Mutating a minibinder against a DoxX family protein

The target is a DoxX family protein from Actinomycetes.

Target sequence: MKLRHLPLRLGAGAYILNSGLDKLGADEDTAKGLHGTAAGAYPFLADVDPKTFTKALAVTEVGLGTALLVPVFPRVAVATGFTAFSAALVGMYFRTPALHRGEGDPRPNPNGIGIAKDVVILGAAASYLIDTLTSSAKKAGVKAAKKAKGAVHR

Starting binder: DEKIIILKKIIALTQKELEKKEEKKKKLEDEGDEDSEEEIEELEEEIIELQAAIAVVERILEAYA

Computed backbone of the complex, before any changes:
């Protein structure tokens, strides 16, 4: 089970970790751009200044990328965080009309192609989460069966 | 600088966890308990994951160093 996820965890983990590391060094213009795009999609973020937002995002990405790479955190929690992060990026894409070809057209223009690929990442993240939840339920059932078997033999 | 410190800490954390898993696997192998076979297999998978994580993070560190 775990090894079949290794390619996804290594690829997505390395990508997200590096993305977070790059954001730690982001200059003011980059931070303003990142914040502006996010606040345009999620207006509650307008209350956070661009530098603070970009630092928080960088820390989030470093943490998520590390958690995907290094198997020291609960898998369901990591899969949930990965899916939530990816869903937020896809949501941002759909809420940013400047990335699309026109009104009501969800297809990306040249400026949106990079962000539109997060739909693929969301699909992978959701698939990973579903598999993790299914595996956890199976392990819980096996453990309960073993406990019941042990109680019978007492 | 900050990036390098973070990457080195990630590598150190991962190496420490790898050592723990290798030690536990050896202990279970030395005990020879039949019920430990599944746990040994799980540890072997975790060891592979930890080794792969170290290799990836070391490659990222080299790009920044």
């Amino acid at each position: 089970m775990k090894l079949r996820h290794l390619p996804l965890r290594l690829g997505a983990g390395a990508y997200i970790l590096n993305s977070g590391l790059d954001k730690l060094g982001a200059d003011e213009d980059t931070a303003k751009g990142l914040h502006g795009t996010a606040a345009g999609a999620y207006p509650f973020l307008a209350d956070v200044d661009p530098k603070t937002f970009t630092k928080a995002l960088a820390v989030t990405e470093v943490g998520l990328g590390t958690a995907l790479l290094v198997p020291v955190f609960p898998r369901v929690a990591v899969a949930t965080g990965f899916t939530a992060f990816s869903a937020a990026l896809v949501g941002m894409y759909f809420r940013t009309p400047a990335l699309h070809r026109g009104e009501g057209d969800p297809r990306p223009n040249p400026n949106g192609i990079g962000i539109a690929k997060d739909v693929v990442i969301l699909g992978a993240a959701a698939s990973y989460l579903i598999d993790t939840l299914t595996s956890s339920a199976k392990k819980a059932g096996v453990k309960a069966a073993k406990k019941a078997k042990g109680a019978v033999h007492r | 600088d900050e990036k390098i410190i973070i990457l080195k800490k990630i590598i150190a954390l991962t190496q420490k966890e790898l050592e723990k898993k290798e030690e536990k696997k050896k202990k279970l192998e030395d005990e020879g308990d039949e019920d430990s076979e599944e746990e040994i297999e799980e540890l072997e998978e975790e060891i592979i994951e930890l080794q792969a994580a170290i290799a990836v993070v070391e490659r990222i560190l080299e790009a920044y160093a």

All structures and binding outcomes here were computed, not measured.

1. The first variant combined A52G and I60R. Binder A52 had rested on target L6 and L10, and I60 on target A14. The pair yielded a binder predicted to grip less firmly than the starting design, which was kept. G52 only grazed L10. R60 hydrogen-bonded to target N18, but binder Y64 lost its hold on target N18, L21 and D22, suggesting that the arginine displaced a useful neighbor.

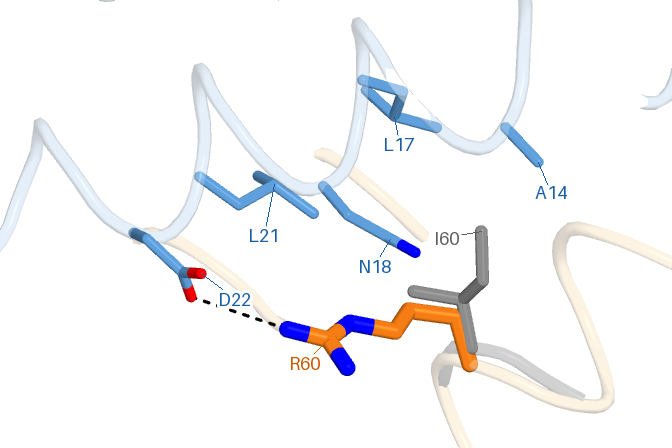
I60R near target A14, N18 and D22, with the old side chain gray, the new one orange and target residues blue. Here and below, any dashes link polar atoms that lie close in one sampled model; a bond that most other predictions lack is treated as absent in the text.

2. K3E and E42S changed a lysine lying against target L21 and a glutamate that brushed target K2. Together they seemed inconsequential for predicted binding and were not adopted. E3 still met L21, probably through its carbon stem, while S42 had no steady partner.

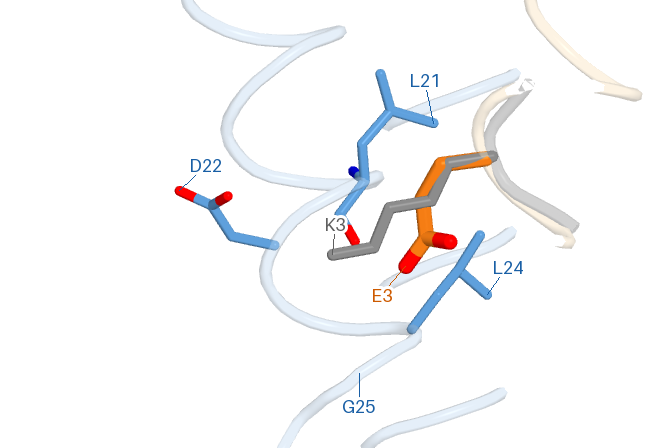
K3E beside target L21 and D22.

3. L7Q came with Y64A. Both original residues touched target L21, and Y64 also hydrogen-bonded to target N18 and D22. With these mutations, the binder was expected to fall far behind the starting design. Q7 stayed on L21, but A64 made no lasting contact. A new salt bridge from binder K3 to D22 apparently could not offset the losses.

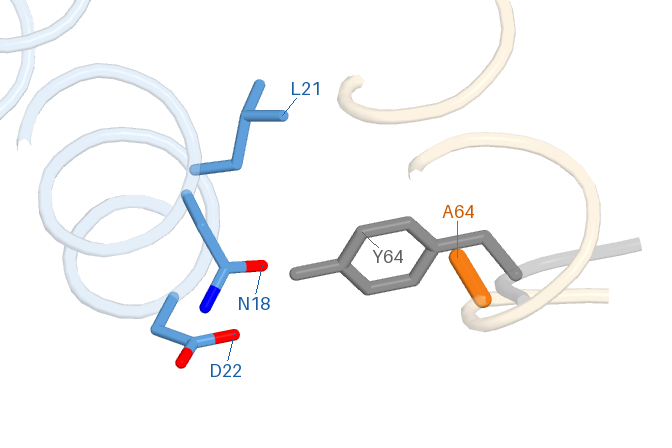
Y64A facing target N18, L21 and D22.

4. I60M and Y64R replaced the isoleucine on target A14 and the tyrosine on target N18, L21 and D22. They gave a firmer predicted grip, and this variant became the best design so far. M60 reached target A14, L17 and N18, while R64 kept the N18 hydrogen bond and formed a salt bridge with D22. Flexible packing and complementary charge may both have helped.

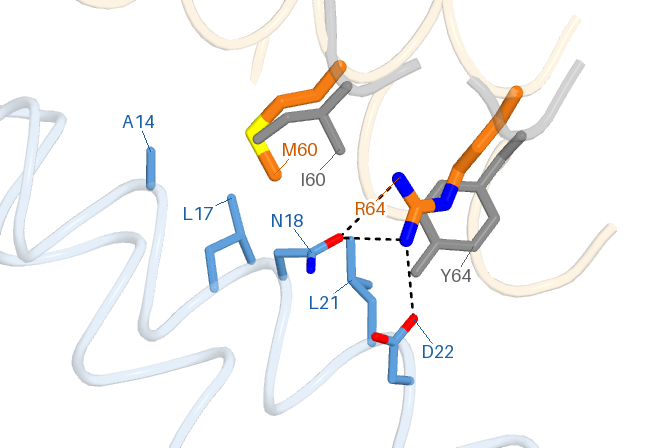
I60M and Y64R against target A14, L17, N18, L21 and D22.

5. I10L and L50I swapped isomers where the binder met target L17 and T66 (I10) and P71 (L50). The swaps seemed unfavorable to predicted binding and were dropped. I50 still touched P71, but L10 of the binder retained only T66, suggesting that branching mattered as well as hydrophobicity.

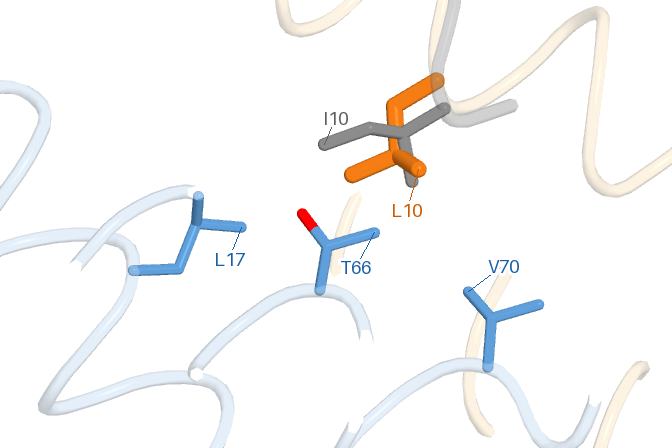
I10L near target L17 and T66.

6. A53G was paired with V56M. Binder A53 had skimmed target L10, L69 and V70, and V56 sat on L69. This binder was predicted to underperform the best design so far. Although M56 spread across target L10, A14 and L69, G53 made little contact, and glycine may have destabilized the helix.

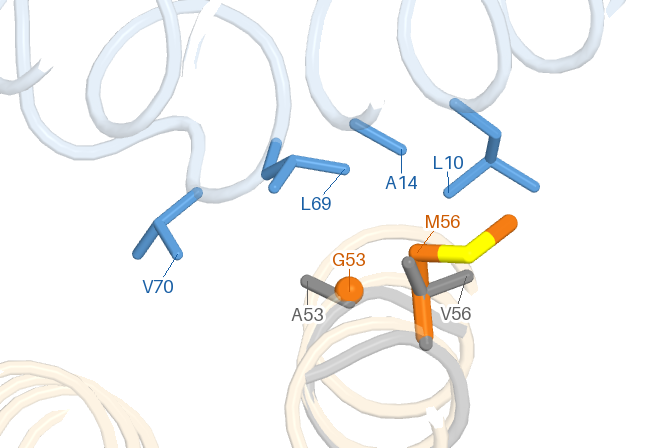
V56M and A53G near target L10, A14 and L69.

7. E2F and E17M replaced glutamates that grazed target L24 and leaned on target V72, respectively. The modelled grip was about as firm as that of the best design so far, and neither was kept. F2 settled on L24 and M17 covered target V70, P71 and V72, so extra hydrophobic contact did not guarantee a gain.

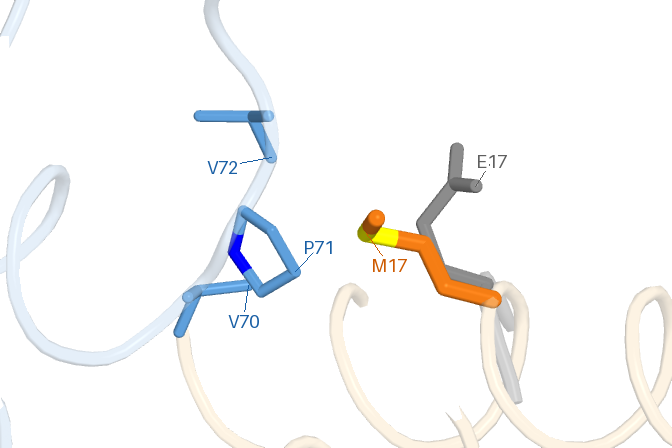
E17M alongside target V70, P71 and V72.

8. K3E returned with E45K, reversing the charges of binder residues on target L21 and L3, respectively. The combination appeared favorable to predicted binding and was carried forward. K45 touched target M1 as well as L3, and binder E46 also met M1. E3 stayed on L21, near the like charge of target D22. The added packing on M1 may explain the gain, though neither mutation was tested alone.

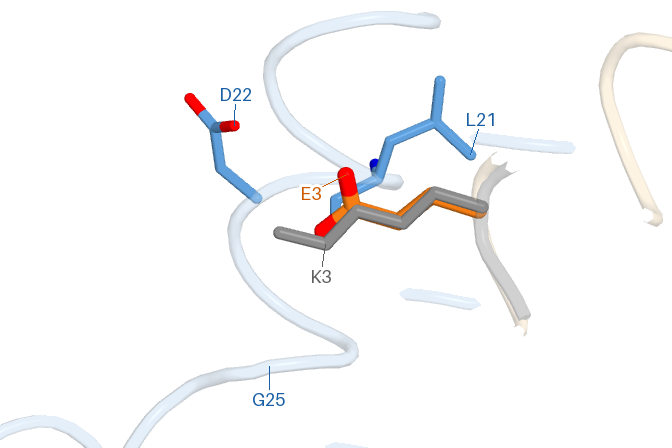
K3E next to target L21 and D22.

9. E42S and E49A removed two binder carboxylates. E42 had brushed target M1, while E49 touched M1 and L6 and formed salt bridges with target R9 and R75. The variant was expected to track the best design so far closely and was set aside. S42 had no stable contact and A49 kept only M1, suggesting that those salt bridges contributed little overall.

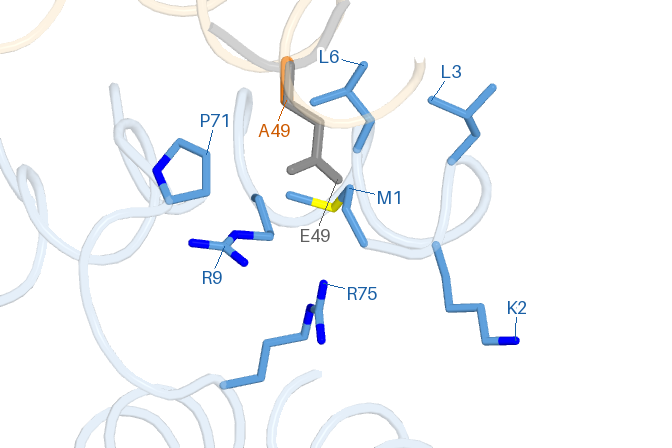
E49A near target M1, L6, R9 and R75.

10. E2N was combined with A53L. Binder E2 had touched target L24 and paired with target K55, while A53 lay just within reach of target L10, L69 and V70. The predicted grip was far weaker than that of the best design so far. No reliable bound arrangement emerged, so crowding by leucine is only a guess at the cause.

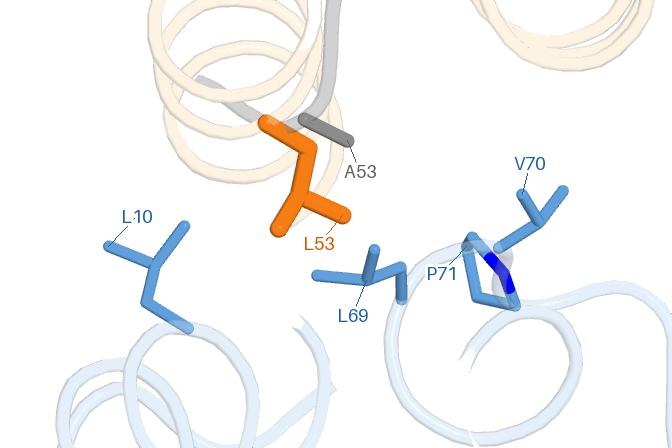
A53L near target L10, L69 and V70.

11. T14M and E42M put methionines where the binder rested on target V70 and grazed target M1. They seemed highly unfavorable to predicted binding. Both kept those contacts, but binder I48, A52 and V56 came away from target L3, L6 and L69. Extra bulk at position 14 may have shifted the binder.

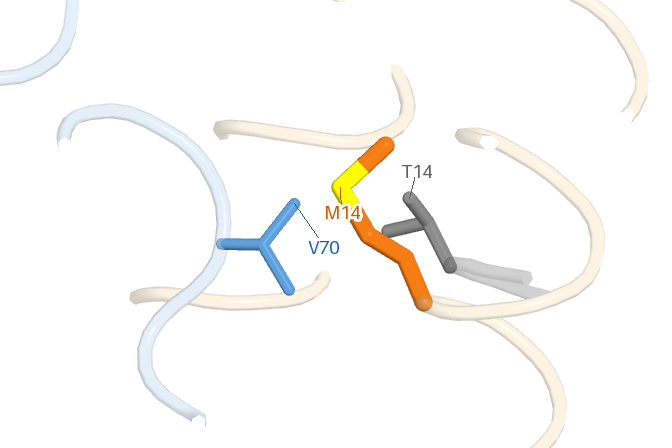
T14M against target V70.

12. E3D and E49S shortened two binder glutamates. E3 lay on target L21 close to D22, and E49 contacted target M1, L6, R9 and R75. With both included, the binder was predicted to outbind the best design so far, and it took that place. D3 kept L21 without the close approach to D22, plausibly easing repulsion. S49 only skimmed target M1, L6, R9 and P71.

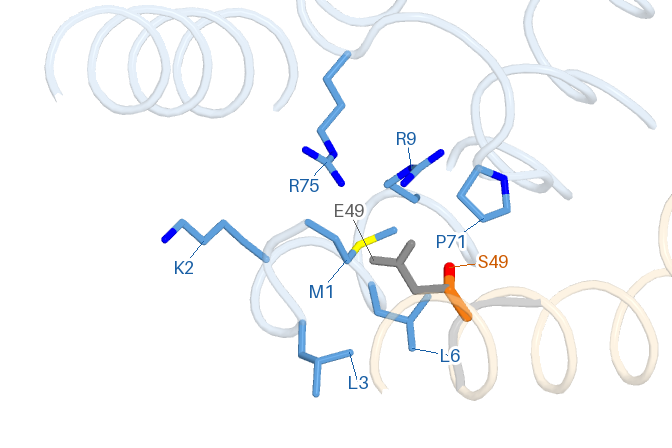
E49S near target M1, L6, R9 and P71.

13. D3E and E46D altered the aspartate on target L21 and a glutamate that now had no steady partner. They yielded a weaker predicted grip than the best design so far. D46 likewise made no lasting contact, while E3 again approached target D22, consistent with renewed repulsion.

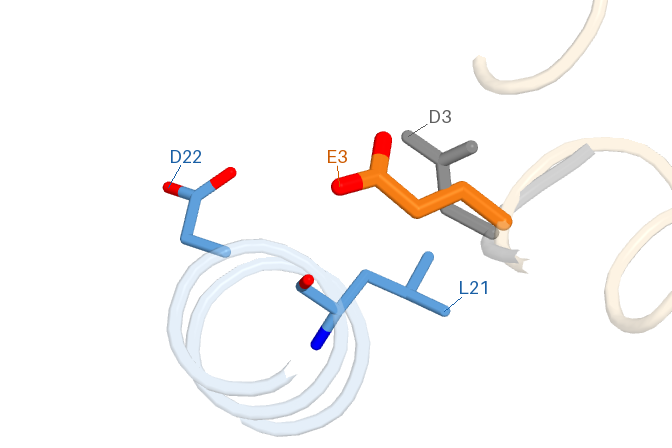
D3E beside target L21 and D22.

14. D3E was next tried with E42D. Binder D3 touched target L21, and E42 now lay against target M1, hydrogen-bonding to its backbone. This pair seemed unfavorable to predicted binding too. D42 traded M1 for a salt bridge with target K139, binder R64 left L21, and E3 neared target D22. The two setbacks sharing D3E suggest a preference for aspartate without isolating it.

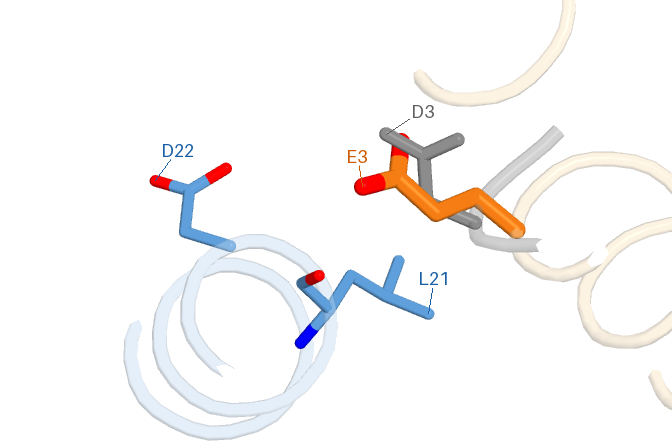
D3E near target L21 and D22.

15. V56I and V57F enlarged two binder valines, the first resting on target L69 and the second just reaching it. The variant was expected to match the best design so far and was not retained. I56 moved to target L10, and F57 met target L17, L69 and V70. Binder I6, I10 and I48 lost packing, perhaps cancelling the gains.

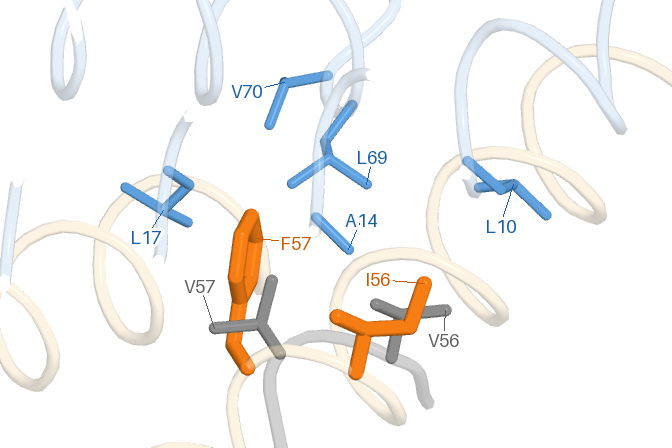
V56I and V57F among target L10, L17, L69 and V70.

16. E2P accompanied E46D. Binder E2 had contacted target L24 and K55, while E46 had no regular partner. The modelled grip was less firm than that of the best design so far. Neither new residue held the target, and binder R64 lost target L21 and its salt bridge to D22. Proline may have disturbed the start of the first helix.

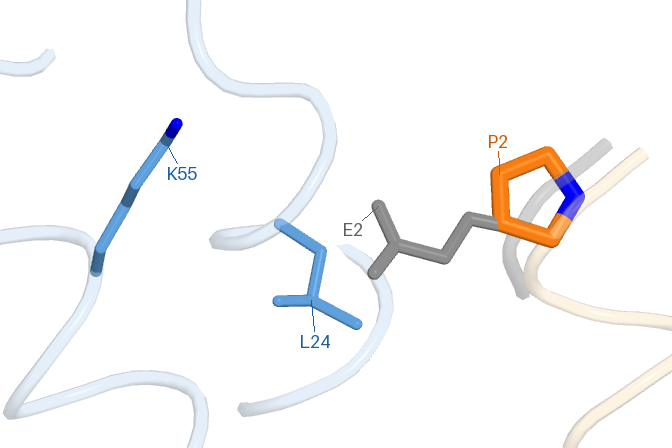
E2P near target L24 and K55.

17. I6H and A53V changed the isoleucine on target L21 and the alanine skimming target L10 and L69. They appeared strongly unfavorable to predicted binding. H6 touched L21 and target V62 and hydrogen-bonded to target T66, while V53 pressed on L10 and L69. However, binder E2 lost target K55 and binder T14 lost target V70, hinting that the helices had been pushed out of place.

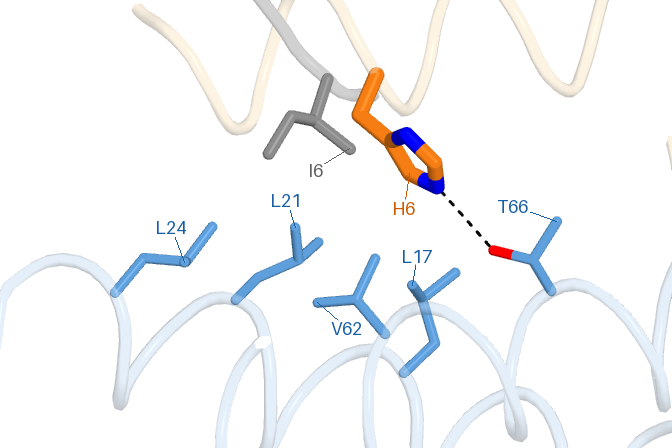
I6H among target L21, V62 and T66.

18. T14Y and V57Y placed tyrosines where the binder touched target V70 and grazed target L69. This variant was predicted to trail the best design so far by a wide margin. Y14 covered target T66, V70 and V72, and Y57 met target L17, T66 and L69, hydrogen-bonding to T66. Binder I6 and I10 lost their packing, probably crowded out by the rings.

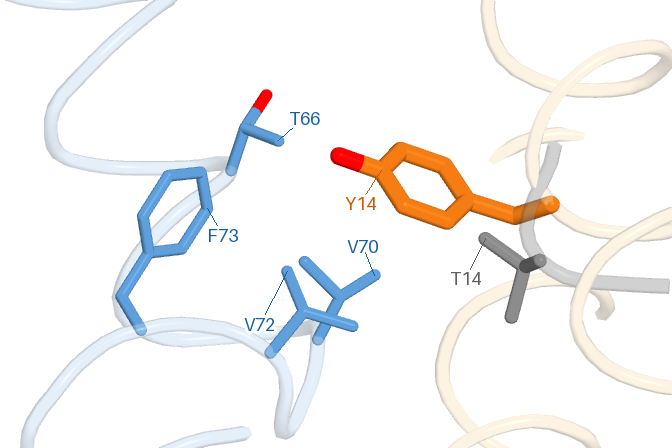
T14Y near target T66, V70 and V72.

The best design overall was variant 12, carrying K3D, E45K, E49S, I60M and Y64R. Its modelled interface was confident, and its predicted binding was far better than the starting design's.

Final binder: DEDIIILKKIIALTQKELEKKEEKKKKLEDEGDEDSEEEIEELEKEIISLQAAIAVVERMLEARA

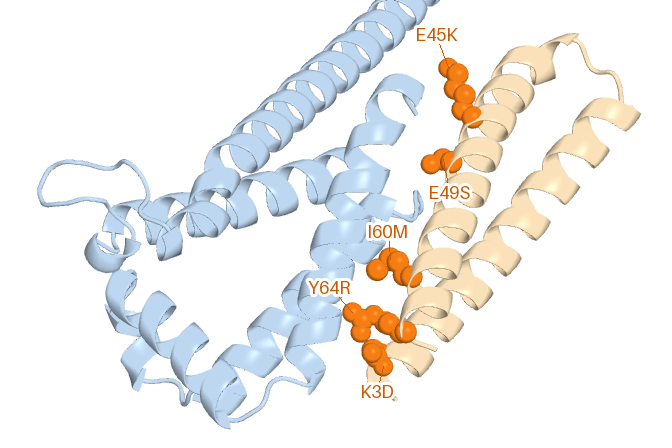
The final complex, with the target pale blue, the binder pale orange and side chains that differ from the start as orange spheres.

For this target, the predictions favor a close-fitting hydrophobic face. On the binder's first helix, I6 and L7 cover target L21, and I10 covers target L17 and T66. On the second, I48, L50, A52 and V56 meet target L3, P71, L10 and L69, respectively. Flexible M60 suits target A14, L17 and N18, with R64 alongside to engage N18 and acidic D22. Around the edges, the favored design has short D3 near target D22, E2 paired with target K55, E42 and K45 against target M1, and a small serine at position 49.

Because mutations came in pairs, the cautions are inferences. The predictions favor keeping binder T14 and A53 compact, and avoiding glycine at 52 or 53, proline at 2, arginine at 60 and alanine at 64. Above all, they discourage bulky additions that gain contacts of their own while displacing the packing already in place.